# Designing a minibinder against a *Sporosarcina* DUF3775 domain-containing protein

Target, the DUF3775 domain-containing protein: MKVYYSARRVVQGMMMSAERKVILLDMITFAKERRKLTVGEGIMTLSGATGFYDSESQIEEWEMSRKMYEYLMRLSFEDVKFVQTVMYMGRDETLEDGGDAVSLYNEVYSSLSWTAQDVEAEMIVEKMPLDEYLSRGLELMAA

Starting binder: MTDEEARQVLSDAKAALAAGDKREARRLHRTIWLAAVGSPEPITDEVRNIYFEVDGLYRAAGLPR

All structures here are models, and the effects on binding are computed estimates that have not been tested experimentally.

## Binder helix 2 and the area around target Trp62

The first design carried S39E, and predicted binding was reduced. Binder Ser39, in the loop after helix 2, hydrogen-bonded to target Arg66 through its backbone. Glutamate kept that bond without forming a salt bridge, so the local contacts did not explain the decline.

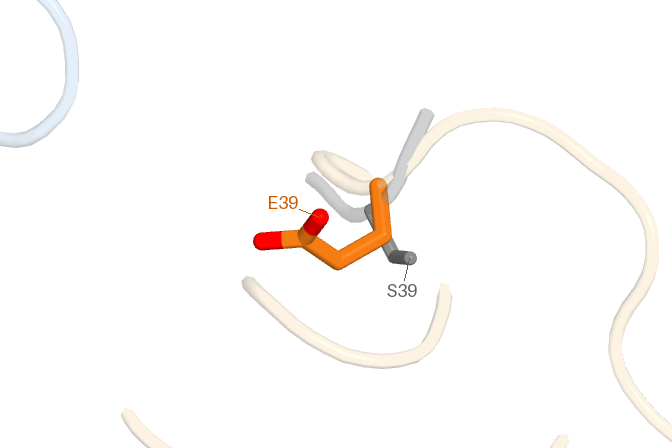
S39E, with no target residue near enough to draw; close-ups show the old side chain in gray, the new in orange and target residues in blue. The close-ups each come from a single predicted structure, whose polar contacts are dashed; the text goes by what most predictions agree on, which may be fewer bonds.

With R48W, in helix 3, computed binding went down sharply. Binder Arg48 had rested against target Trp62, and the tryptophan variant could not be placed reliably on the target. A rigid, bulky ring may be a poor stand-in for arginine's flexible chain.

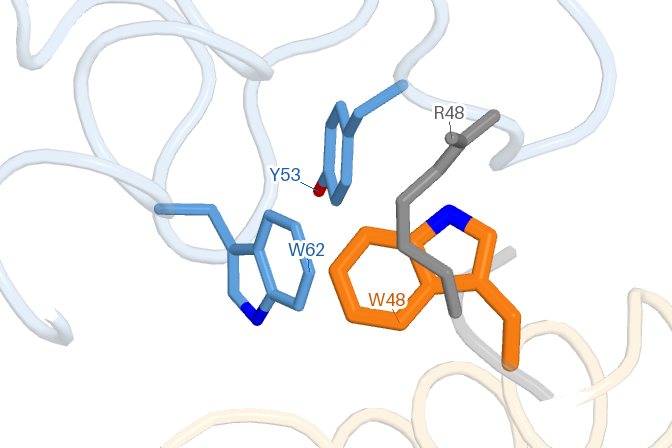
R48W with target Tyr53 and Trp62.

R48H also ranked far worse than the running best, still the starting sequence, and its placement was equally uncertain. Since both a large and a small ring fared badly, the site probably favors arginine's reach or its positive charge, which suits an aromatic neighbor like target Trp62.

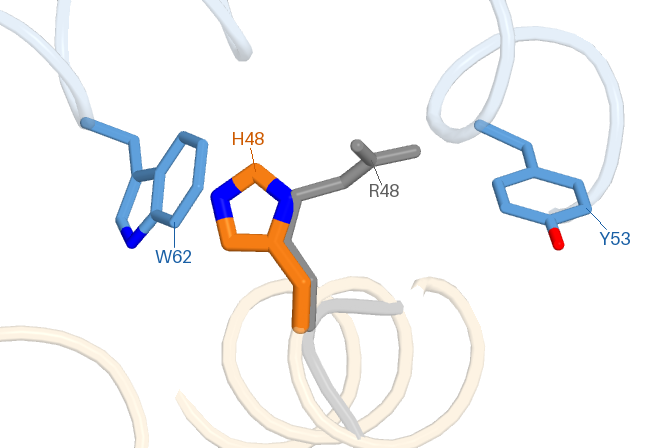
R48H, laid onto the earlier design's pose, with target Tyr53 and Trp62.

W33I, in helix 2, gave much lower predicted affinity. Binder Trp33 had lain against target Tyr69, Glu122 and Val125, whereas isoleucine produced no dependable model of the complex. A short, branched side chain presumably could not cover that surface as a flat ring did.

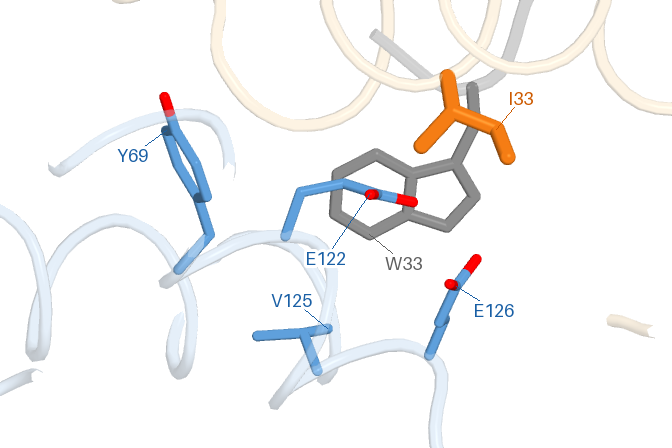
W33I with target Tyr69, Glu122, Val125 and Glu126.

The G38F design was predicted to bind more weakly. Binder Gly38, at the end of helix 2, had only grazed target Tyr69, and phenylalanine left the binding mode uncertain. There may have been too little room for a ring, or the turn may have relied on glycine's backbone freedom.

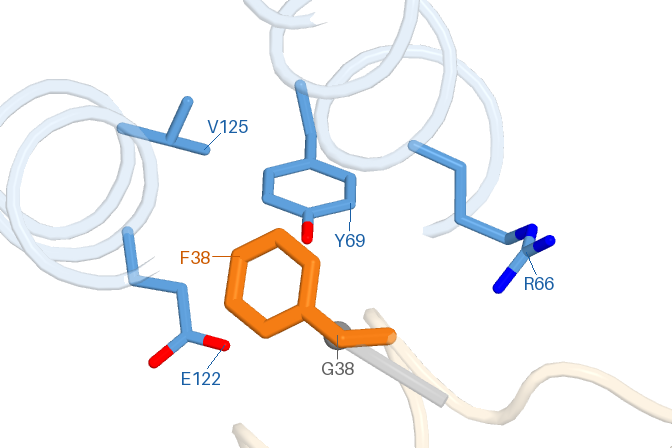
G38F with target Arg66, Tyr69, Glu122 and Val125.

K22R left predicted binding essentially unchanged. Neither side chain at this helix 2 position touched the target consistently, and the charge was conserved. The pose shifted and binder Arg30 stopped packing against target Glu122, at no evident cost. The starting sequence remained the running best.

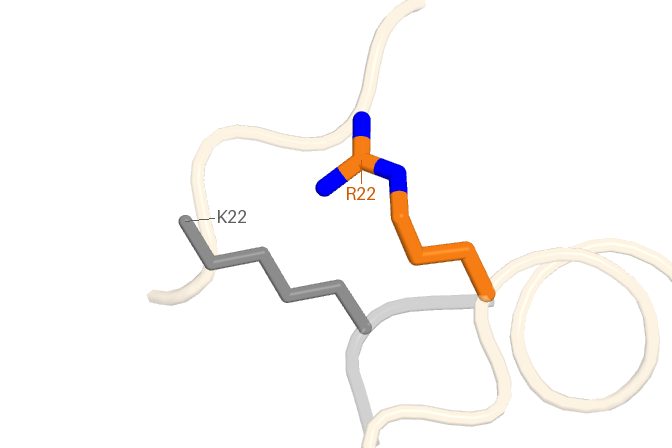
K22R, with no target residue close enough to be drawn.

## Binder helix 3 and the neighboring helix 2 face

With D55N, in helix 3, computed binding went up sharply. Neither aspartate nor asparagine made a lasting contact with the target, but the binder settled differently. Its Arg59 now packed against target Met128, its Pro64 met target Glu126, and the backbone of its Arg65 hydrogen-bonded to target Arg91. Binder Arg30 lost its packing against target Glu122.

The effect appeared to be indirect. Removing a negative charge may have eased the approach to a target surface rich in glutamates. D55N was carried forward in the new running best.

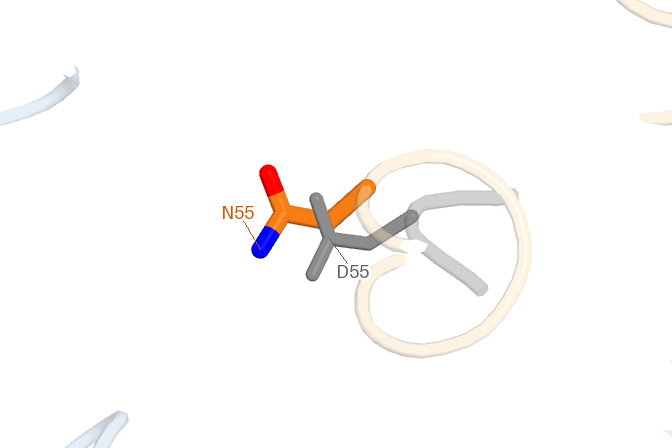
D55N, with no target residue close enough to be drawn.

E53S, added to that design, reduced predicted binding greatly. Binder Glu53, in helix 3, had packed against target Tyr53, while serine only brushed target Met44 and Thr50. Binder Pro64 also parted from target Glu126. Serine was probably too short to preserve the tyrosine contact.

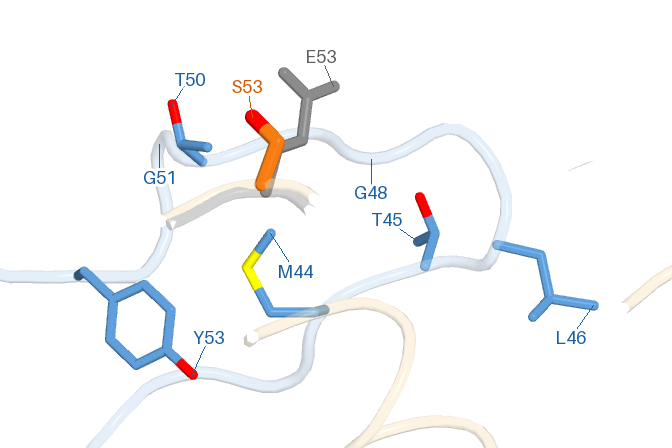
E53S with nearby target residues, including Met44, Thr50 and Tyr53.

The A36V design ranked worse. In helix 2, valine kept binder Ala36's backbone hydrogen bonds to target Trp62 and Arg66 and added packing against Trp62. However, binder Tyr51 lost its contact with that tryptophan, and binder Arg48 lost its contact with target Ile59. The extra bulk may have nudged helix 3 away, outweighing new contacts made by binder Arg30 and Leu34.

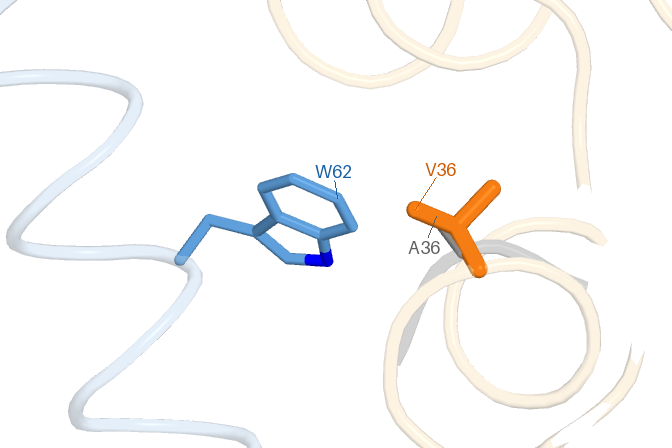
A36V with target Trp62.

R48W was tried again, now alongside D55N, and predicted affinity was far lower. In the running best, binder Arg48 lay against both target Ile59 and Trp62. Tryptophan again left no trustworthy pose, suggesting that the preference for arginine held in both backgrounds.

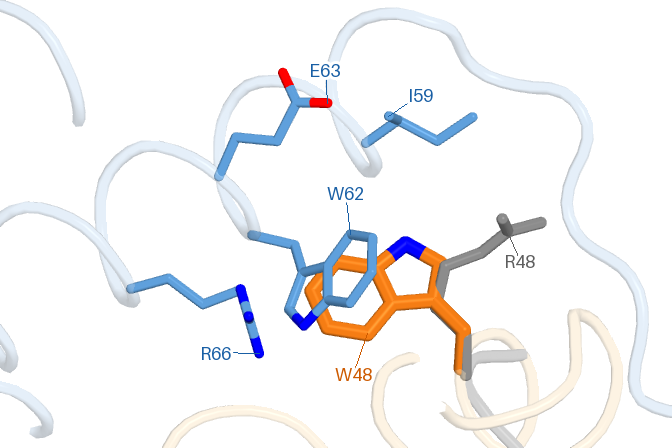
R48W, laid onto the earlier design's pose, with target Ile59, Trp62, Glu63 and Arg66.

For Y51E, in helix 3, computed binding went down. Binder Tyr51 had packed against target Trp62, which glutamate hardly reached. The pose shifted, breaking the hydrogen bond from binder Ala36 to that tryptophan and the salt bridge from binder Arg59 to target Glu61. An aromatic partner for Trp62 probably helped hold the binder in register.

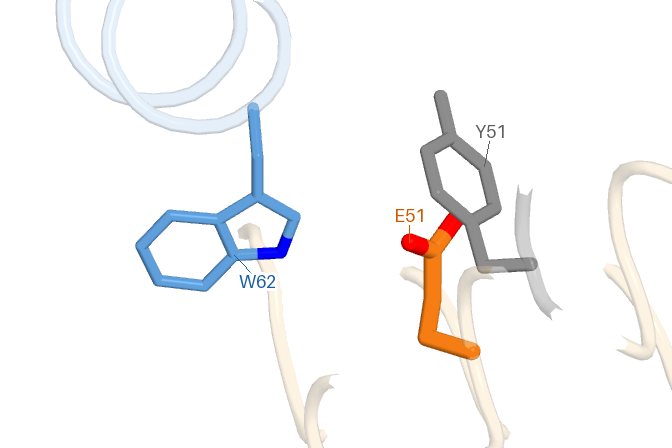
Y51E with target Trp62.

The F52V design was predicted to bind much more weakly. Binder Phe52, in helix 3, had nestled among target Tyr53, Gln58, Ile59 and Trp62. With valine, the complex could not be modeled with confidence, likely because the smaller side chain left this pocket underfilled.

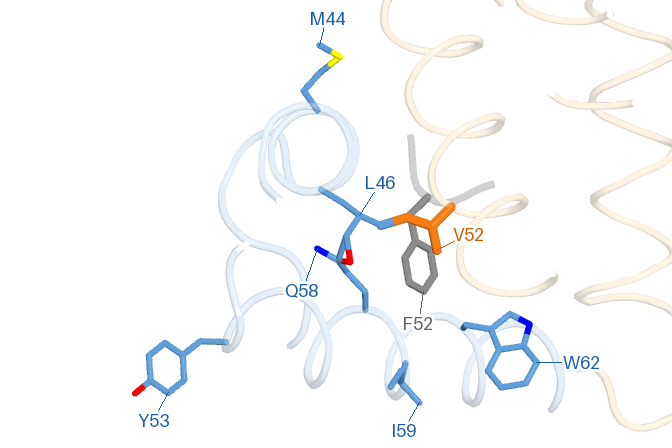
F52V with target Met44, Leu46, Tyr53, Gln58, Ile59 and Trp62.

R26E made no appreciable difference to predicted binding. This helix 2 position had no persistent target contact with either charge. Elsewhere, binder Arg59 gained a salt bridge to target Glu41 and binder Arg48 lost touch with target Ile59. The substitution was not kept.

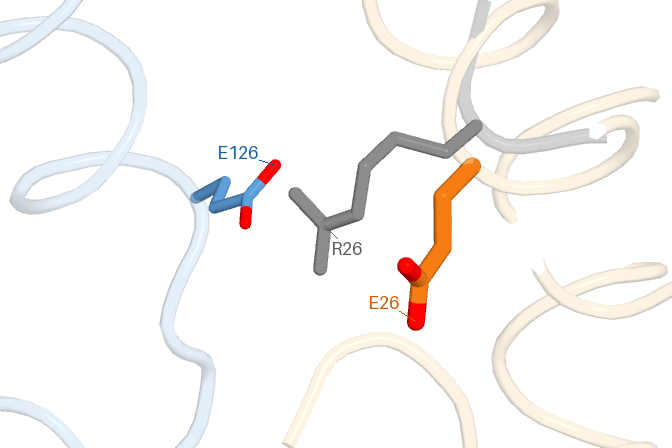
R26E with target Glu126.

F52H ranked far worse than the running best. Histidine still packed against target Gln58 and Trp62, and even hydrogen-bonded to the Gln58 backbone, but it lost phenylalanine's contacts with target Tyr53 and Ile59. Together with the valine result, this suggested that the pocket needs both size and hydrophobicity.

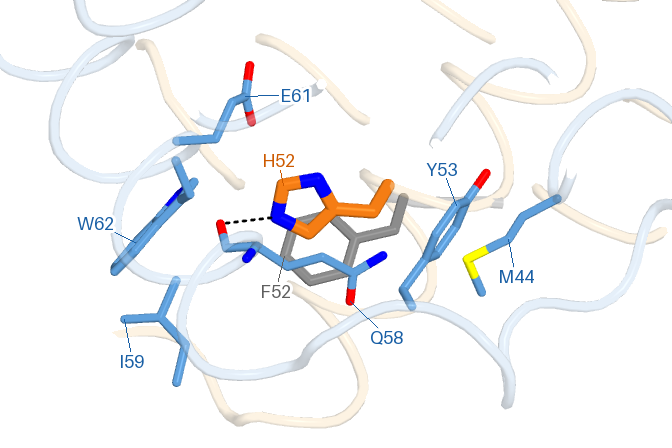
F52H with target Met44, Tyr53, Gln58, Ile59, Glu61 and Trp62.

With E53R, predicted affinity was lower, though the drop was smaller than with serine. Arginine gave up binder Glu53's packing against target Tyr53 and made only glancing contact with target Met44. Length alone was apparently insufficient, so glutamate's shape or charge may have mattered. D55N remained the only substitution retained.

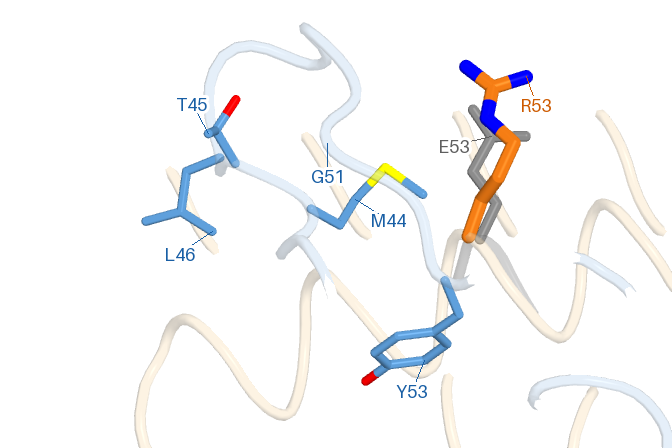
E53R with target Met44, Thr45, Leu46, Gly51 and Tyr53.

## The target's Tyr69 patch and the binder's C-terminal loop

W33F improved predicted binding. Phenylalanine kept tryptophan's contacts with target Tyr69, Glu122 and Val125. In addition, binder Leu34 and Val37 now reached target Tyr69, and binder Arg30 packed against target Glu122 again. Unlike isoleucine, phenylalanine preserved a flat aromatic face, and being smaller than tryptophan it may have let helix 2 sit closer. W33F joined D55N in the running best.

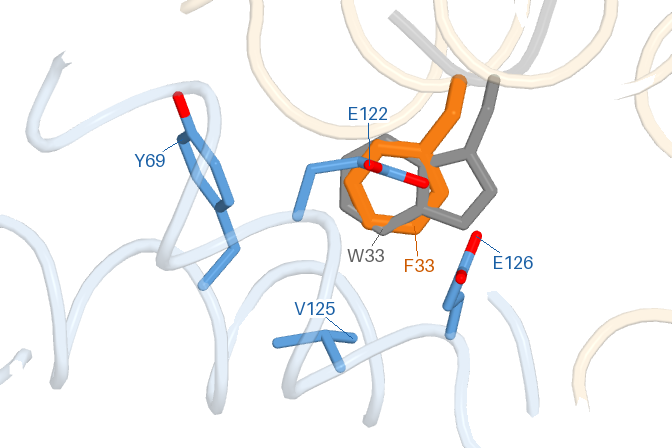
W33F with target Tyr69, Glu122, Val125 and Glu126.

The P64N design was predicted to bind more tightly still. Binder Pro64, in the C-terminal loop, had rested against target Glu126 and Lys127. Asparagine instead packed against target Met128 and formed a backbone-to-backbone hydrogen bond with it. Proline lacks an amide hydrogen and restricts the chain, so replacing it plausibly allowed this pairing. Binder Tyr58 also gained contact with target Glu126, and binder Glu53 with the target's Phe52. P64N was kept.

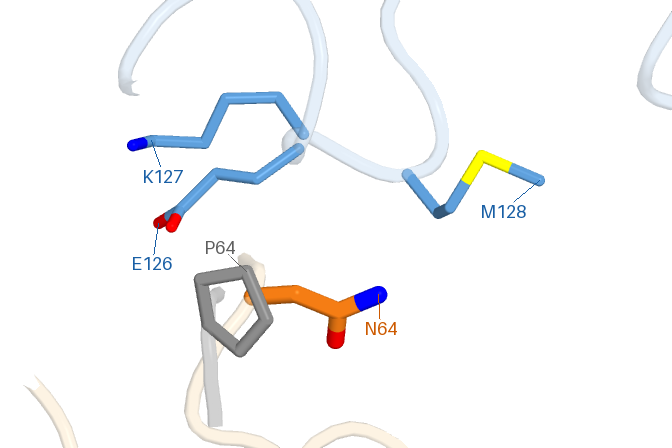
P64N with target Glu126, Lys127 and Met128.

## The whole interface

The best design combined W33F, D55N and P64N. It ranked far better than the start, and its interface was modeled with confidence.

Final binder: MTDEEARQVLSDAKAALAAGDKREARRLHRTIFLAAVGSPEPITDEVRNIYFEVNGLYRAAGLNR

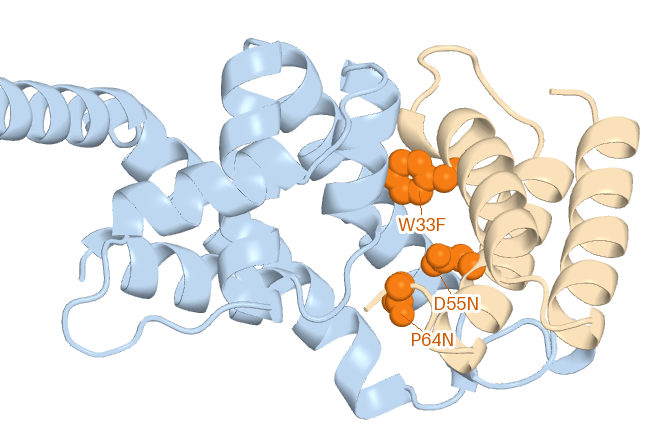
The final complex, with the target in pale blue, the binder in pale orange and the side chains that differ from the start as orange spheres.

## What this target wants from a binder

The predictions favor an interface built around target Trp62. On binder helix 3, that means a large hydrophobic ring at position 52, an aromatic side chain at 51 and arginine at 48. On helix 2, a small residue at 36 lets its backbone hydrogen-bond to Trp62 without apparent crowding. The patch formed by target Tyr69, Glu122 and Val125 favors an aromatic residue at binder position 33, with phenylalanine ahead of tryptophan.

Around this core, the models prefer glutamate at binder position 53, neutral asparagine over aspartate at 55, and a residue at 64 whose backbone can pair with target Met128. Binder positions 22 and 26 tolerated the substitutions tried.

The predictions argue against rings at binder positions 38 and 48, small branched side chains at 33 and 52, histidine at 52, extra bulk at 36, and glutamate at 39 or 51.